The target is a protein from Thermodesulfobacteriota that contains a dinitrogenase iron-molybdenum cofactor biosynthesis domain. The site spans strands, a neighbouring helix and several loops, mixing greasy side chains with charged patches and exposed backbone.

Target sequence: MNIAIAVDGDSMESTVAEQFELCRNLLIVNAETMGVTTIPNAEKSLDLAGQKLAESVLQYDCEAVITCLIRPTAFELIAGACVTRFLGKGLDATTAMELMHSNRLELIRDANGGQSCGGAHHHH

Starting design, a 66-residue minibinder: VARRRRRRRRRREFALRYLERQLAPLPPLLERAARSGDPDDWRQARRLIDVIEDLLRNMAYDIRRQ

Folding the sequences together gives this model.
């Protein structure tokens, strides 16, 4: 089981990114071994970054993603593949992972980091 | 086809397990609320029901996108 965590650093002690598309790295964490693969976010365009990060989530067979804000492009790719999205605001990656395992993280139900106009922006 | 189906099933089962774990404390919480008559116990049960509702909406959304 793999969990993806968008972070503003390069380790499990890093803070969960406030915006998925602006993370420094995406951490792919194997929940059985606690092995971590670090995927740099190299794209400058928010929607292209979101697409590439979401593709990595799917490539690594992640069952869940932990982030804060997320734009519609990435949200739809992840949700469309049945990957669960968790809100990690104010947490480091290790703490967010622990809270996910103990059922204490909120879900991200809708895209919440997008533009002022767009269907996925409108609440639910 | 079989590999894609297995990955989607694992992802849905992950979401279902998360929902089941959220449901587990609800019956004893309701029993406590009924016994105590304490408004705080009823509010706690209501907050858990709100979390469960959000989980169900998320699962329904993901299923619709398949």

The binder's first helix runs past the target's acidic D61 and E63, over F86 and on to N103. Its second helix faces the target's E76, R85, L107 and R109. All structures and outcomes here are computed, and none is measured in a lab. Each variant makes its swaps on the running best.

## Variant 1: positions 18 and 21

Q: With Y18→D + R21→V, is predicted binding tightened or loosened?

A: Seemingly neither. Binder Y18 lay against target F86 and N103 and hydrogen-bonded to the R104 and L105 backbone, while D18 sits near like-charged E63. V21 loses the arginine's bond to N103. The binder also docks differently, which may explain the tie. The starting design stays.

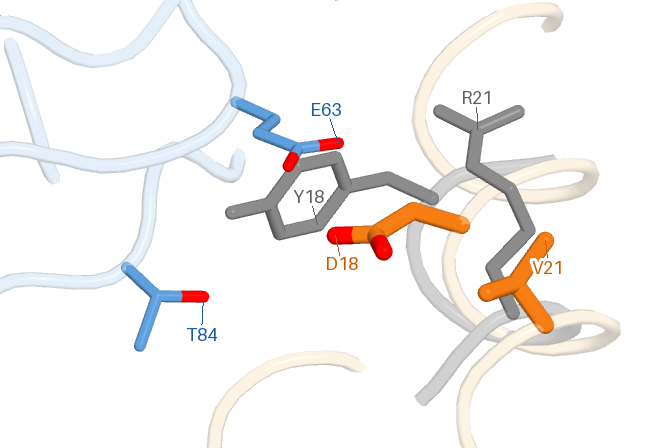
Y18→D + R21→V near target E63 and T84, with the old binder laid onto the new pose; old side chains are gray, new ones orange and target residues blue. Throughout, dashed lines are the polar contacts of just the one model drawn; some don't hold up in repeat predictions, and the text doesn't count them.

## Variant 2: positions 7, 58 and 62

Q: Does the R7→K + N58→Q + D62→N variant show enhanced predicted affinity?

A: Yes, greatly enhanced. Binder K7 keeps the salt bridge to target D61. N58 hydrogen-bonded to R85, and the longer Q58 reaches the backbone of both R85 and I108. N62 trades a salt bridge with R85 for a hydrogen bond and adds contact with A79. The backbone bonds plausibly help, though no swap is tested alone. All three carry forward.

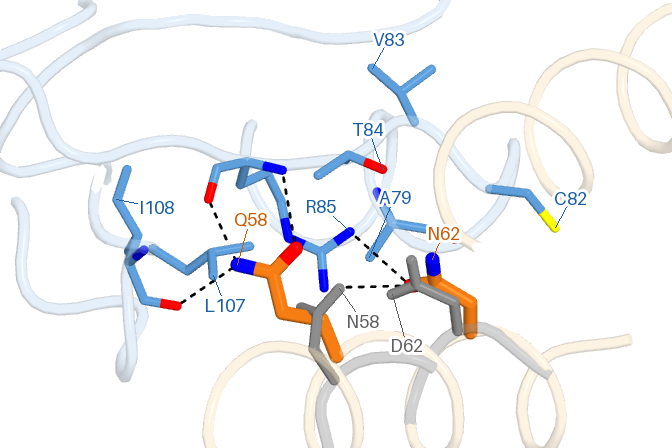
N58→Q + D62→N with target A79, C82, R85, L107 and I108.

## Variant 3: position 65

Q: If we introduce R65→H, should we expect the binder to improve?

A: Yes, improvement is expected. Binder R65 rested on target E76 and G80, which histidine only grazes, and Y18 and Q22 each lose a contact too. The contacts don't explain this gain. H65 joins the running best.

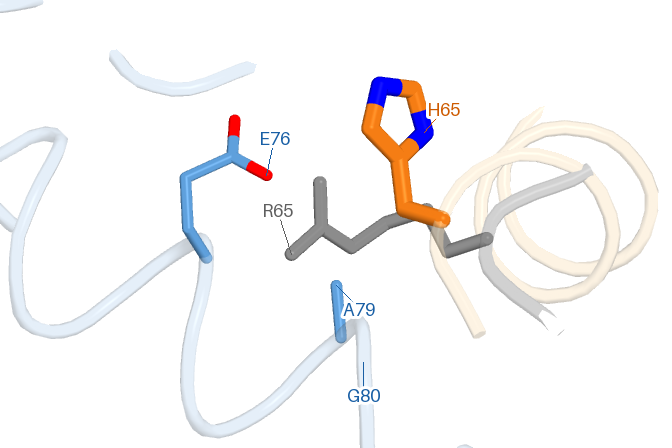
R65→H beside target E76, A79 and G80.

## Variant 4: positions 11, 12 and 17

Q: What's the likely effect of R11→E + R12→Q + R17→K?

A: Likely a large loss in binding, with no reliable docking found. Binder R11 hydrogen-bonded to the backbone of target C62 and A81, R12 touched C82, and R17 had no lasting partner. Glutamate at 11 is the main suspect, since it cannot donate those bonds and brings negative charge toward E63. The swaps are dropped.

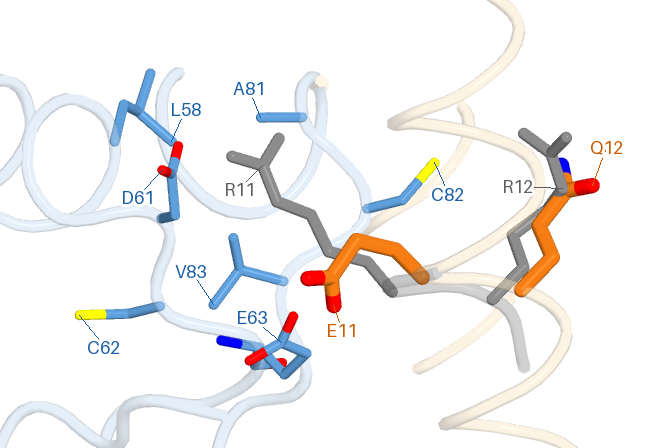
R11→E + R12→Q laid onto the earlier pose, near target C62, E63, A81 and C82.

## Variant 5: positions 48 and 51

Q: Is it true that L48→Q + V51→I would leave predicted binding unaffected?

A: No, it would rise. Binder V51 only brushed target L107, whereas the larger isoleucine settles against R104. Q48 edges up to N103, where leucine had no lasting contact. Nearby, binder R47 gains a bond to the R104 backbone and a salt bridge to E106, suggesting a closer fit along this loop. Both swaps stay.

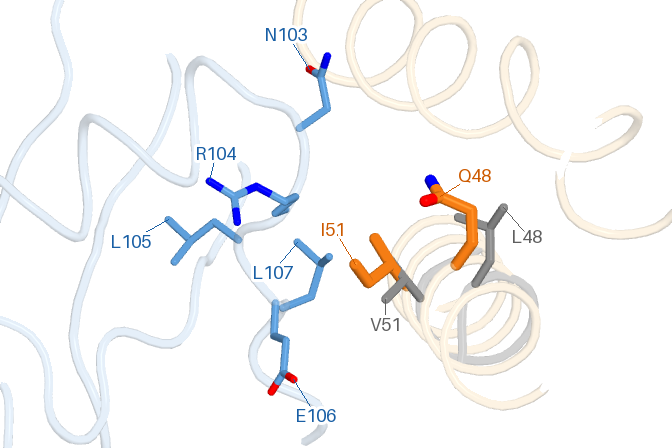
V51→I + L48→Q along target N103 to L107.

## Variant 6: position 21

Q: With R21→T, is predicted binding tightened or loosened?

A: Loosened, by the look of it. Threonine keeps the contact with target N103 and even adds a hydrogen bond, while binder F14 loses touch with target I3. Threonine's poor fit in helices might contribute, but the cause is unclear. R21 remains.

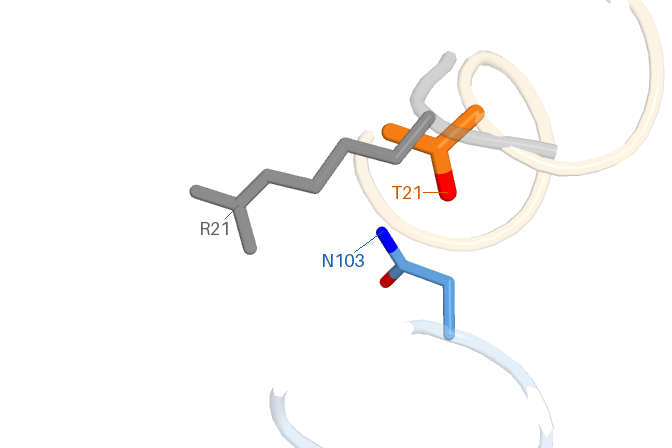
R21→T next to target N103.

## Variant 7: positions 22 and 57

Q: Does the Q22→A + R57→Y variant show enhanced predicted affinity?

A: Yes, enhanced. Binder R57 held a positive charge close to target R109. Tyrosine instead lies against that arginine and hydrogen-bonds to D110, plausibly turning repulsion into attraction. A22 gives up glutamine's bond to the N103 backbone, but binder Q48 gains one, and Y18 reaches target M100. The pair carries forward.

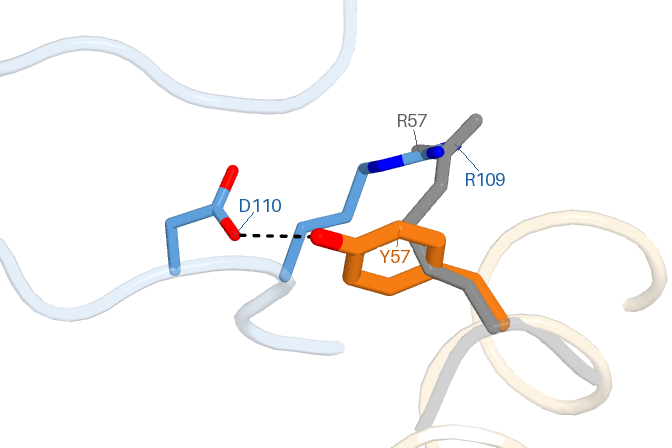
R57→Y with target R109 and D110.

## Variant 8: positions 21 and 55

Q: If we introduce R21→G + L55→T, should we expect the binder to improve?

A: Yes, improvement is expected. Both side chains shrink, leaving G21 only just in reach of target N103 and T55 of L107. Meanwhile binder P25 meets target R104. Less bulk may let the helices settle differently, though the contacts offer no firm explanation. This becomes the running best.

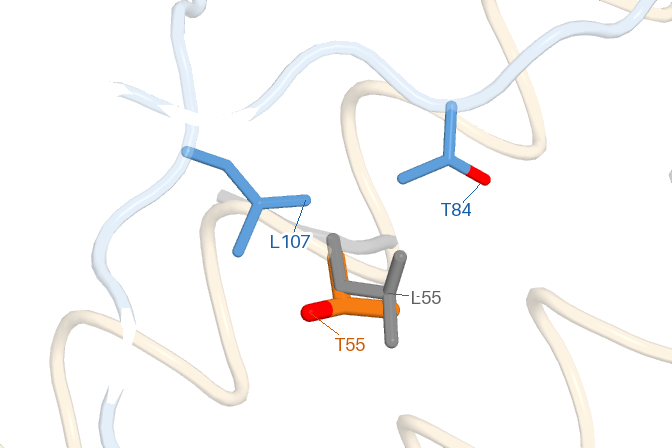
L55→T near target T84 and L107.

## Variant 9: positions 7 and 14

Q: What's the likely effect of K7→I + F14→W?

A: Likely no real change. Binder F14 nestles among target M1, I3, E63, A64, T84 and F86. Tryptophan covers much the same patch, exchanging I3 for M100, so there seems to be room for a larger ring. I7 loses the salt bridge to D61, but binder R3 forms one instead. Neither swap is kept.

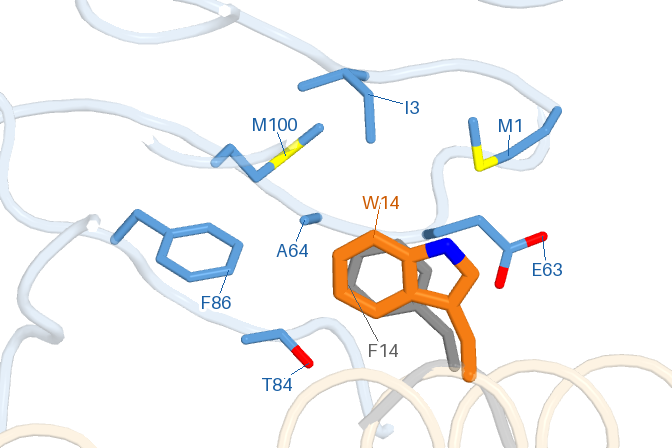
F14→W among target M1, I3, E63, A64, T84, F86 and M100.

## Variant 10: positions 11 and 54

Q: Is it true that R11→M + D54→L would leave predicted binding unaffected?

A: Yes, essentially unaffected. Binder M11 loses arginine's backbone bonds but still stretches across target E63, C82 and V83, so a long, flexible chain may supply much of what is needed. L54 keeps contact with target L107 and R109, and binder E53 takes over the salt bridge to R109. The running best stands.

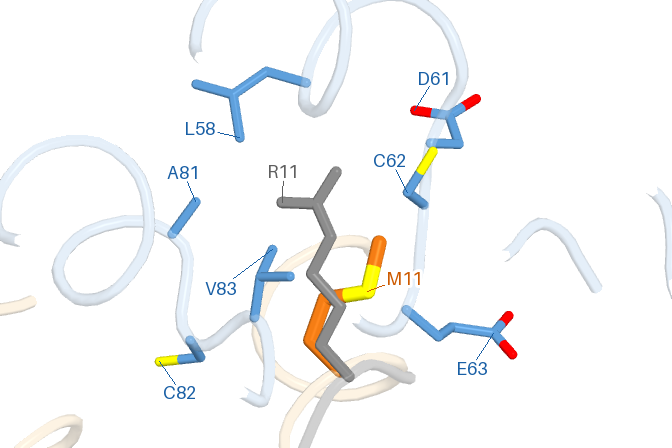
R11→M beside target D61, C62, E63, C82 and V83.

## Variant 11: positions 10, 18 and 48

Q: With R10→K + Y18→L + Q48→M, is predicted binding tightened or loosened?

A: Sharply loosened, by the look of it, with no credible bound arrangement. Binder R10 hardly reached target E63, so the other swaps look costlier. Leucine lacks Y18's ring, which covered target F86 and M100, and its hydroxyl for bonding to the L105 backbone. Methionine cannot replace Q48's bond to the N103 backbone. All three are discarded.

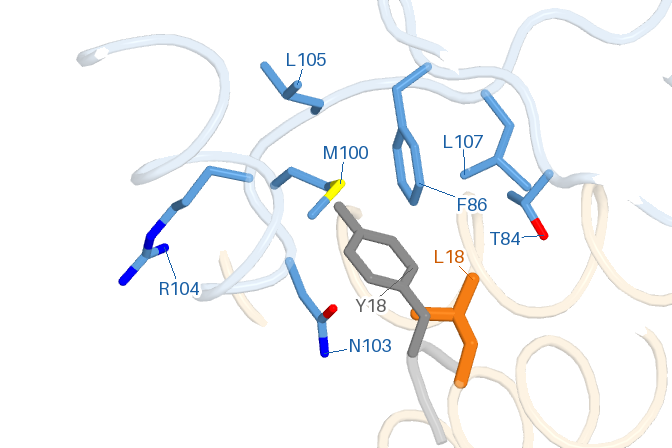
Y18→L near target F86, M100, N103 and L105.

## Variant 12: positions 11 and 14

Q: Does the R11→E + F14→V variant show enhanced predicted affinity?

A: No, it is greatly diminished, and the docking is uncertain. Binder E11 again brings an acid toward target E63, while valine is probably too short to fill F14's place by A64 and F86. Either could be responsible, and neither is kept.

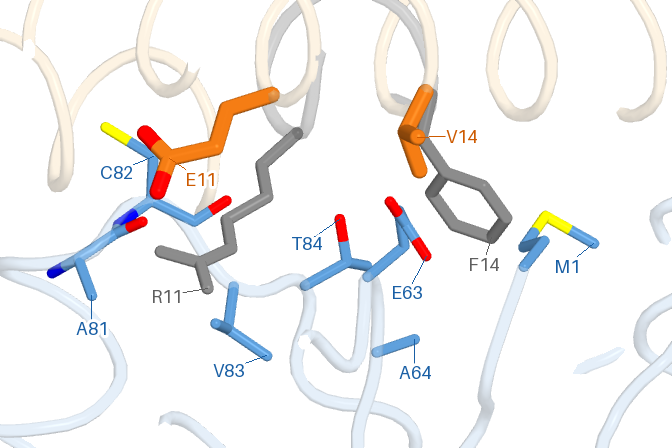
F14→V + R11→E laid onto the earlier pose, near target M1, E63, A64, C82 and T84.

## Variant 13: positions 14 and 66

Q: If we introduce F14→L + Q66→N, should we expect the binder to improve?

A: No, expect a decline. Binder L14 still touches target M1 and E63 but loses I3, A64, T84 and F86. The shorter N66 also draws back from C82. With the tryptophan and valine variants, this suggests that position 14 needs aromatic bulk. Both swaps are dropped.

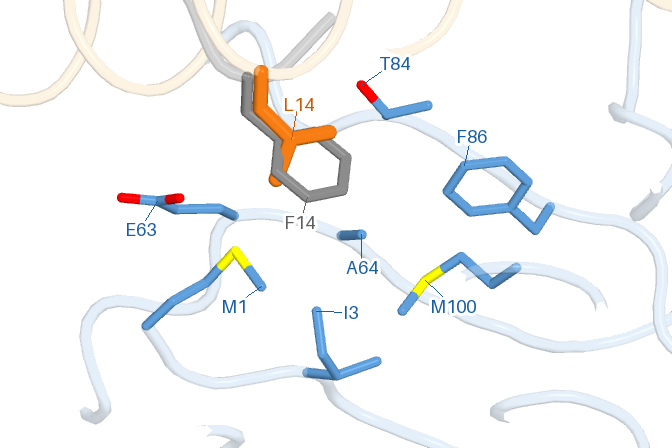
F14→L with target M1, I3, E63, A64, T84 and F86.

## Variant 14: positions 10 and 11

Q: What's the likely effect of R10→N + R11→Y?

A: Likely a loss in binding. Binder Y11 still lies on target E63, C82 and V83 but lacks the backbone bonds, and N10 has no lasting partner. Methionine lost those bonds without apparent cost, so the rigid ring, or removing two positive charges near an acidic patch, may matter more. The arginines stay.

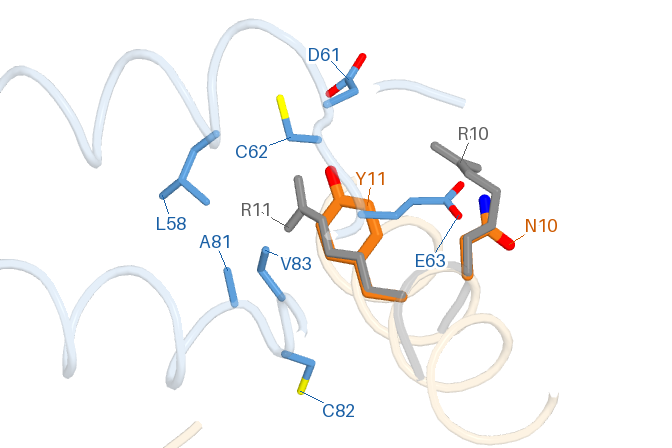
R11→Y + R10→N near target D61, E63, C82 and V83.

## Variant 15: positions 22 and 57

Q: Is it true that A22→Y + Y57→L would leave predicted binding unaffected?

A: No, it would drop steeply. Binder Y22 gains contact with target N103 and a bond to the L105 backbone, but L57 loses both R109 and D110. Binder P25 also leaves target R104, hinting that the new ring crowds this loop. The blame can't be divided, and both swaps are dropped.

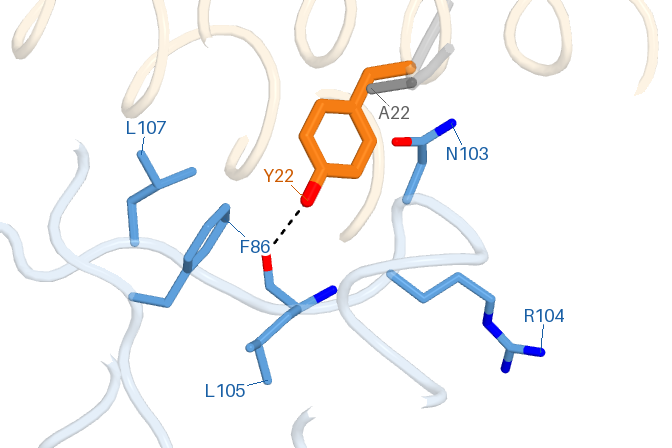
A22→Y beside target F86, N103, R104 and L105.

## Variant 16: position 18

Q: With Y18→D alone, is predicted binding tightened or loosened?

A: Greatly loosened, by the look of it, with no dependable docking. Aspartate replaces the binder's ring with a short, charged group beside greasy target F86 and M100, and probably cannot reach the L105 backbone. The same swap was tolerated in variant 1, but with another sequence and pose. Y18 stays.

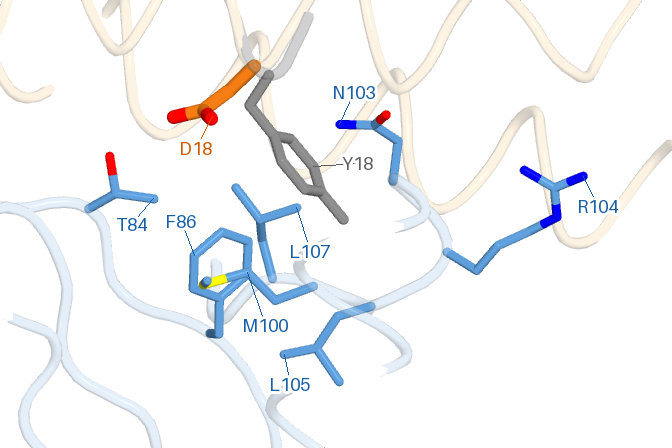
Y18→D laid onto the earlier pose, near target F86, M100, N103 and L105.

## Variant 17: positions 58 and 61

Q: Does the Q58→E + Y61→G variant show enhanced predicted affinity?

A: No, diminished. Binder E58 gains a salt bridge to target R85 but loses the backbone bonds to R85 and I108. Glycine removes Y61's contact with target F75 and A79 and its hydrogen bond to E76. The new charge pair apparently can't cover these losses, and the running best stands.

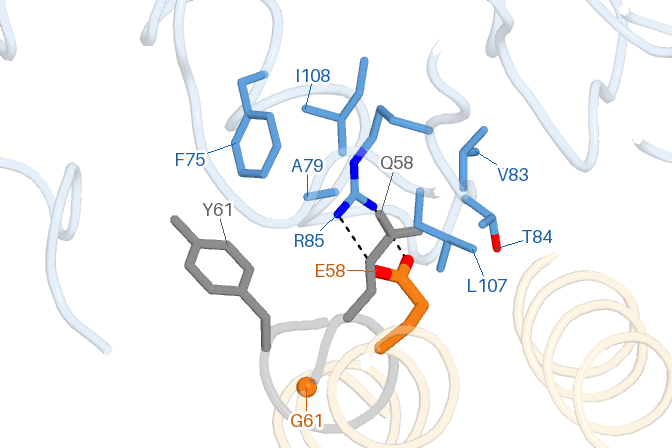
Q58→E + Y61→G with target F75, A79, R85, L107 and I108.

## Variant 18: position 54

Q: If we introduce D54→W, should we expect the binder to improve?

A: No, expect no meaningful change. Tryptophan leans on target R109 but loses L107 and the salt bridge, which binder D50 now supplies. Binder Y57 loses its contacts with R109 and D110, so the new ring may simply be standing in for it. D54 stays.

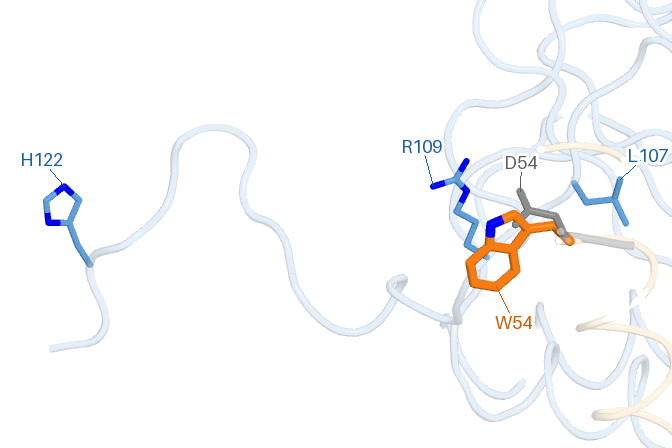
D54→W near target L107, R109 and H122.

## What the target wants

The overall best is variant 8, predicted to bind far better than the start, with a confidently modelled interface. It carries R7→K + R21→G + Q22→A + L48→Q + V51→I + L55→T + R57→Y + N58→Q + D62→N + R65→H.

Final sequence: VARRRRKRRRRREFALRYLEGALAPLPPLLERAARSGDPDDWRQARRQIDIIEDTLYQMAYNIRHQ

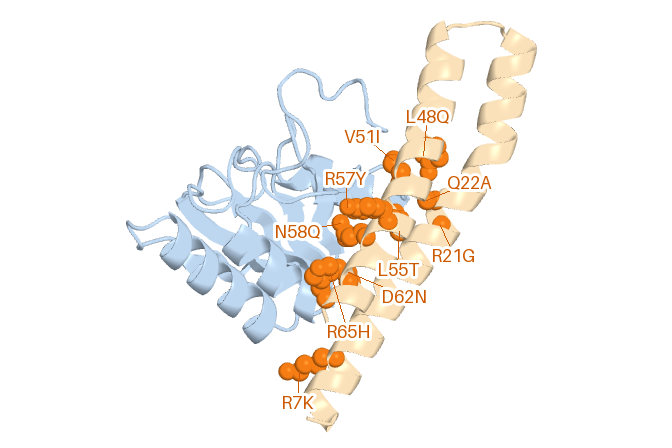
The final complex, with the target pale blue, the binder pale orange and side chains that differ from the start as orange spheres.

On the binder's first helix, the predictions favor a large aromatic at 14, over target A64 and F86, and tyrosine at 18, reaching F86, M100 and the L105 backbone. Position 11 suits a long, flexible arginine or methionine, and the best design keeps 21 and 22 small.

On the second helix, they favor amides at 48, 58 and 62 to hydrogen-bond with target N103, R85 and I108, and isoleucine at 51 against the R104 loop. Tyrosine suits 57, beside R109, and 61, over F75 and A79. Histidine beats arginine at 65, while 54 is tolerant. Most of these preferences come from combined swaps, so they are tentative individually.

The predictions argue against an acid at binder position 11, positive charge at 57, threonine at 21 and shrinking the rings at 14, 18 or 61. Individual salt bridges look replaceable when another charged residue is nearby, so well-seated rings and bonds to the target's backbone appear to be the features most worth protecting.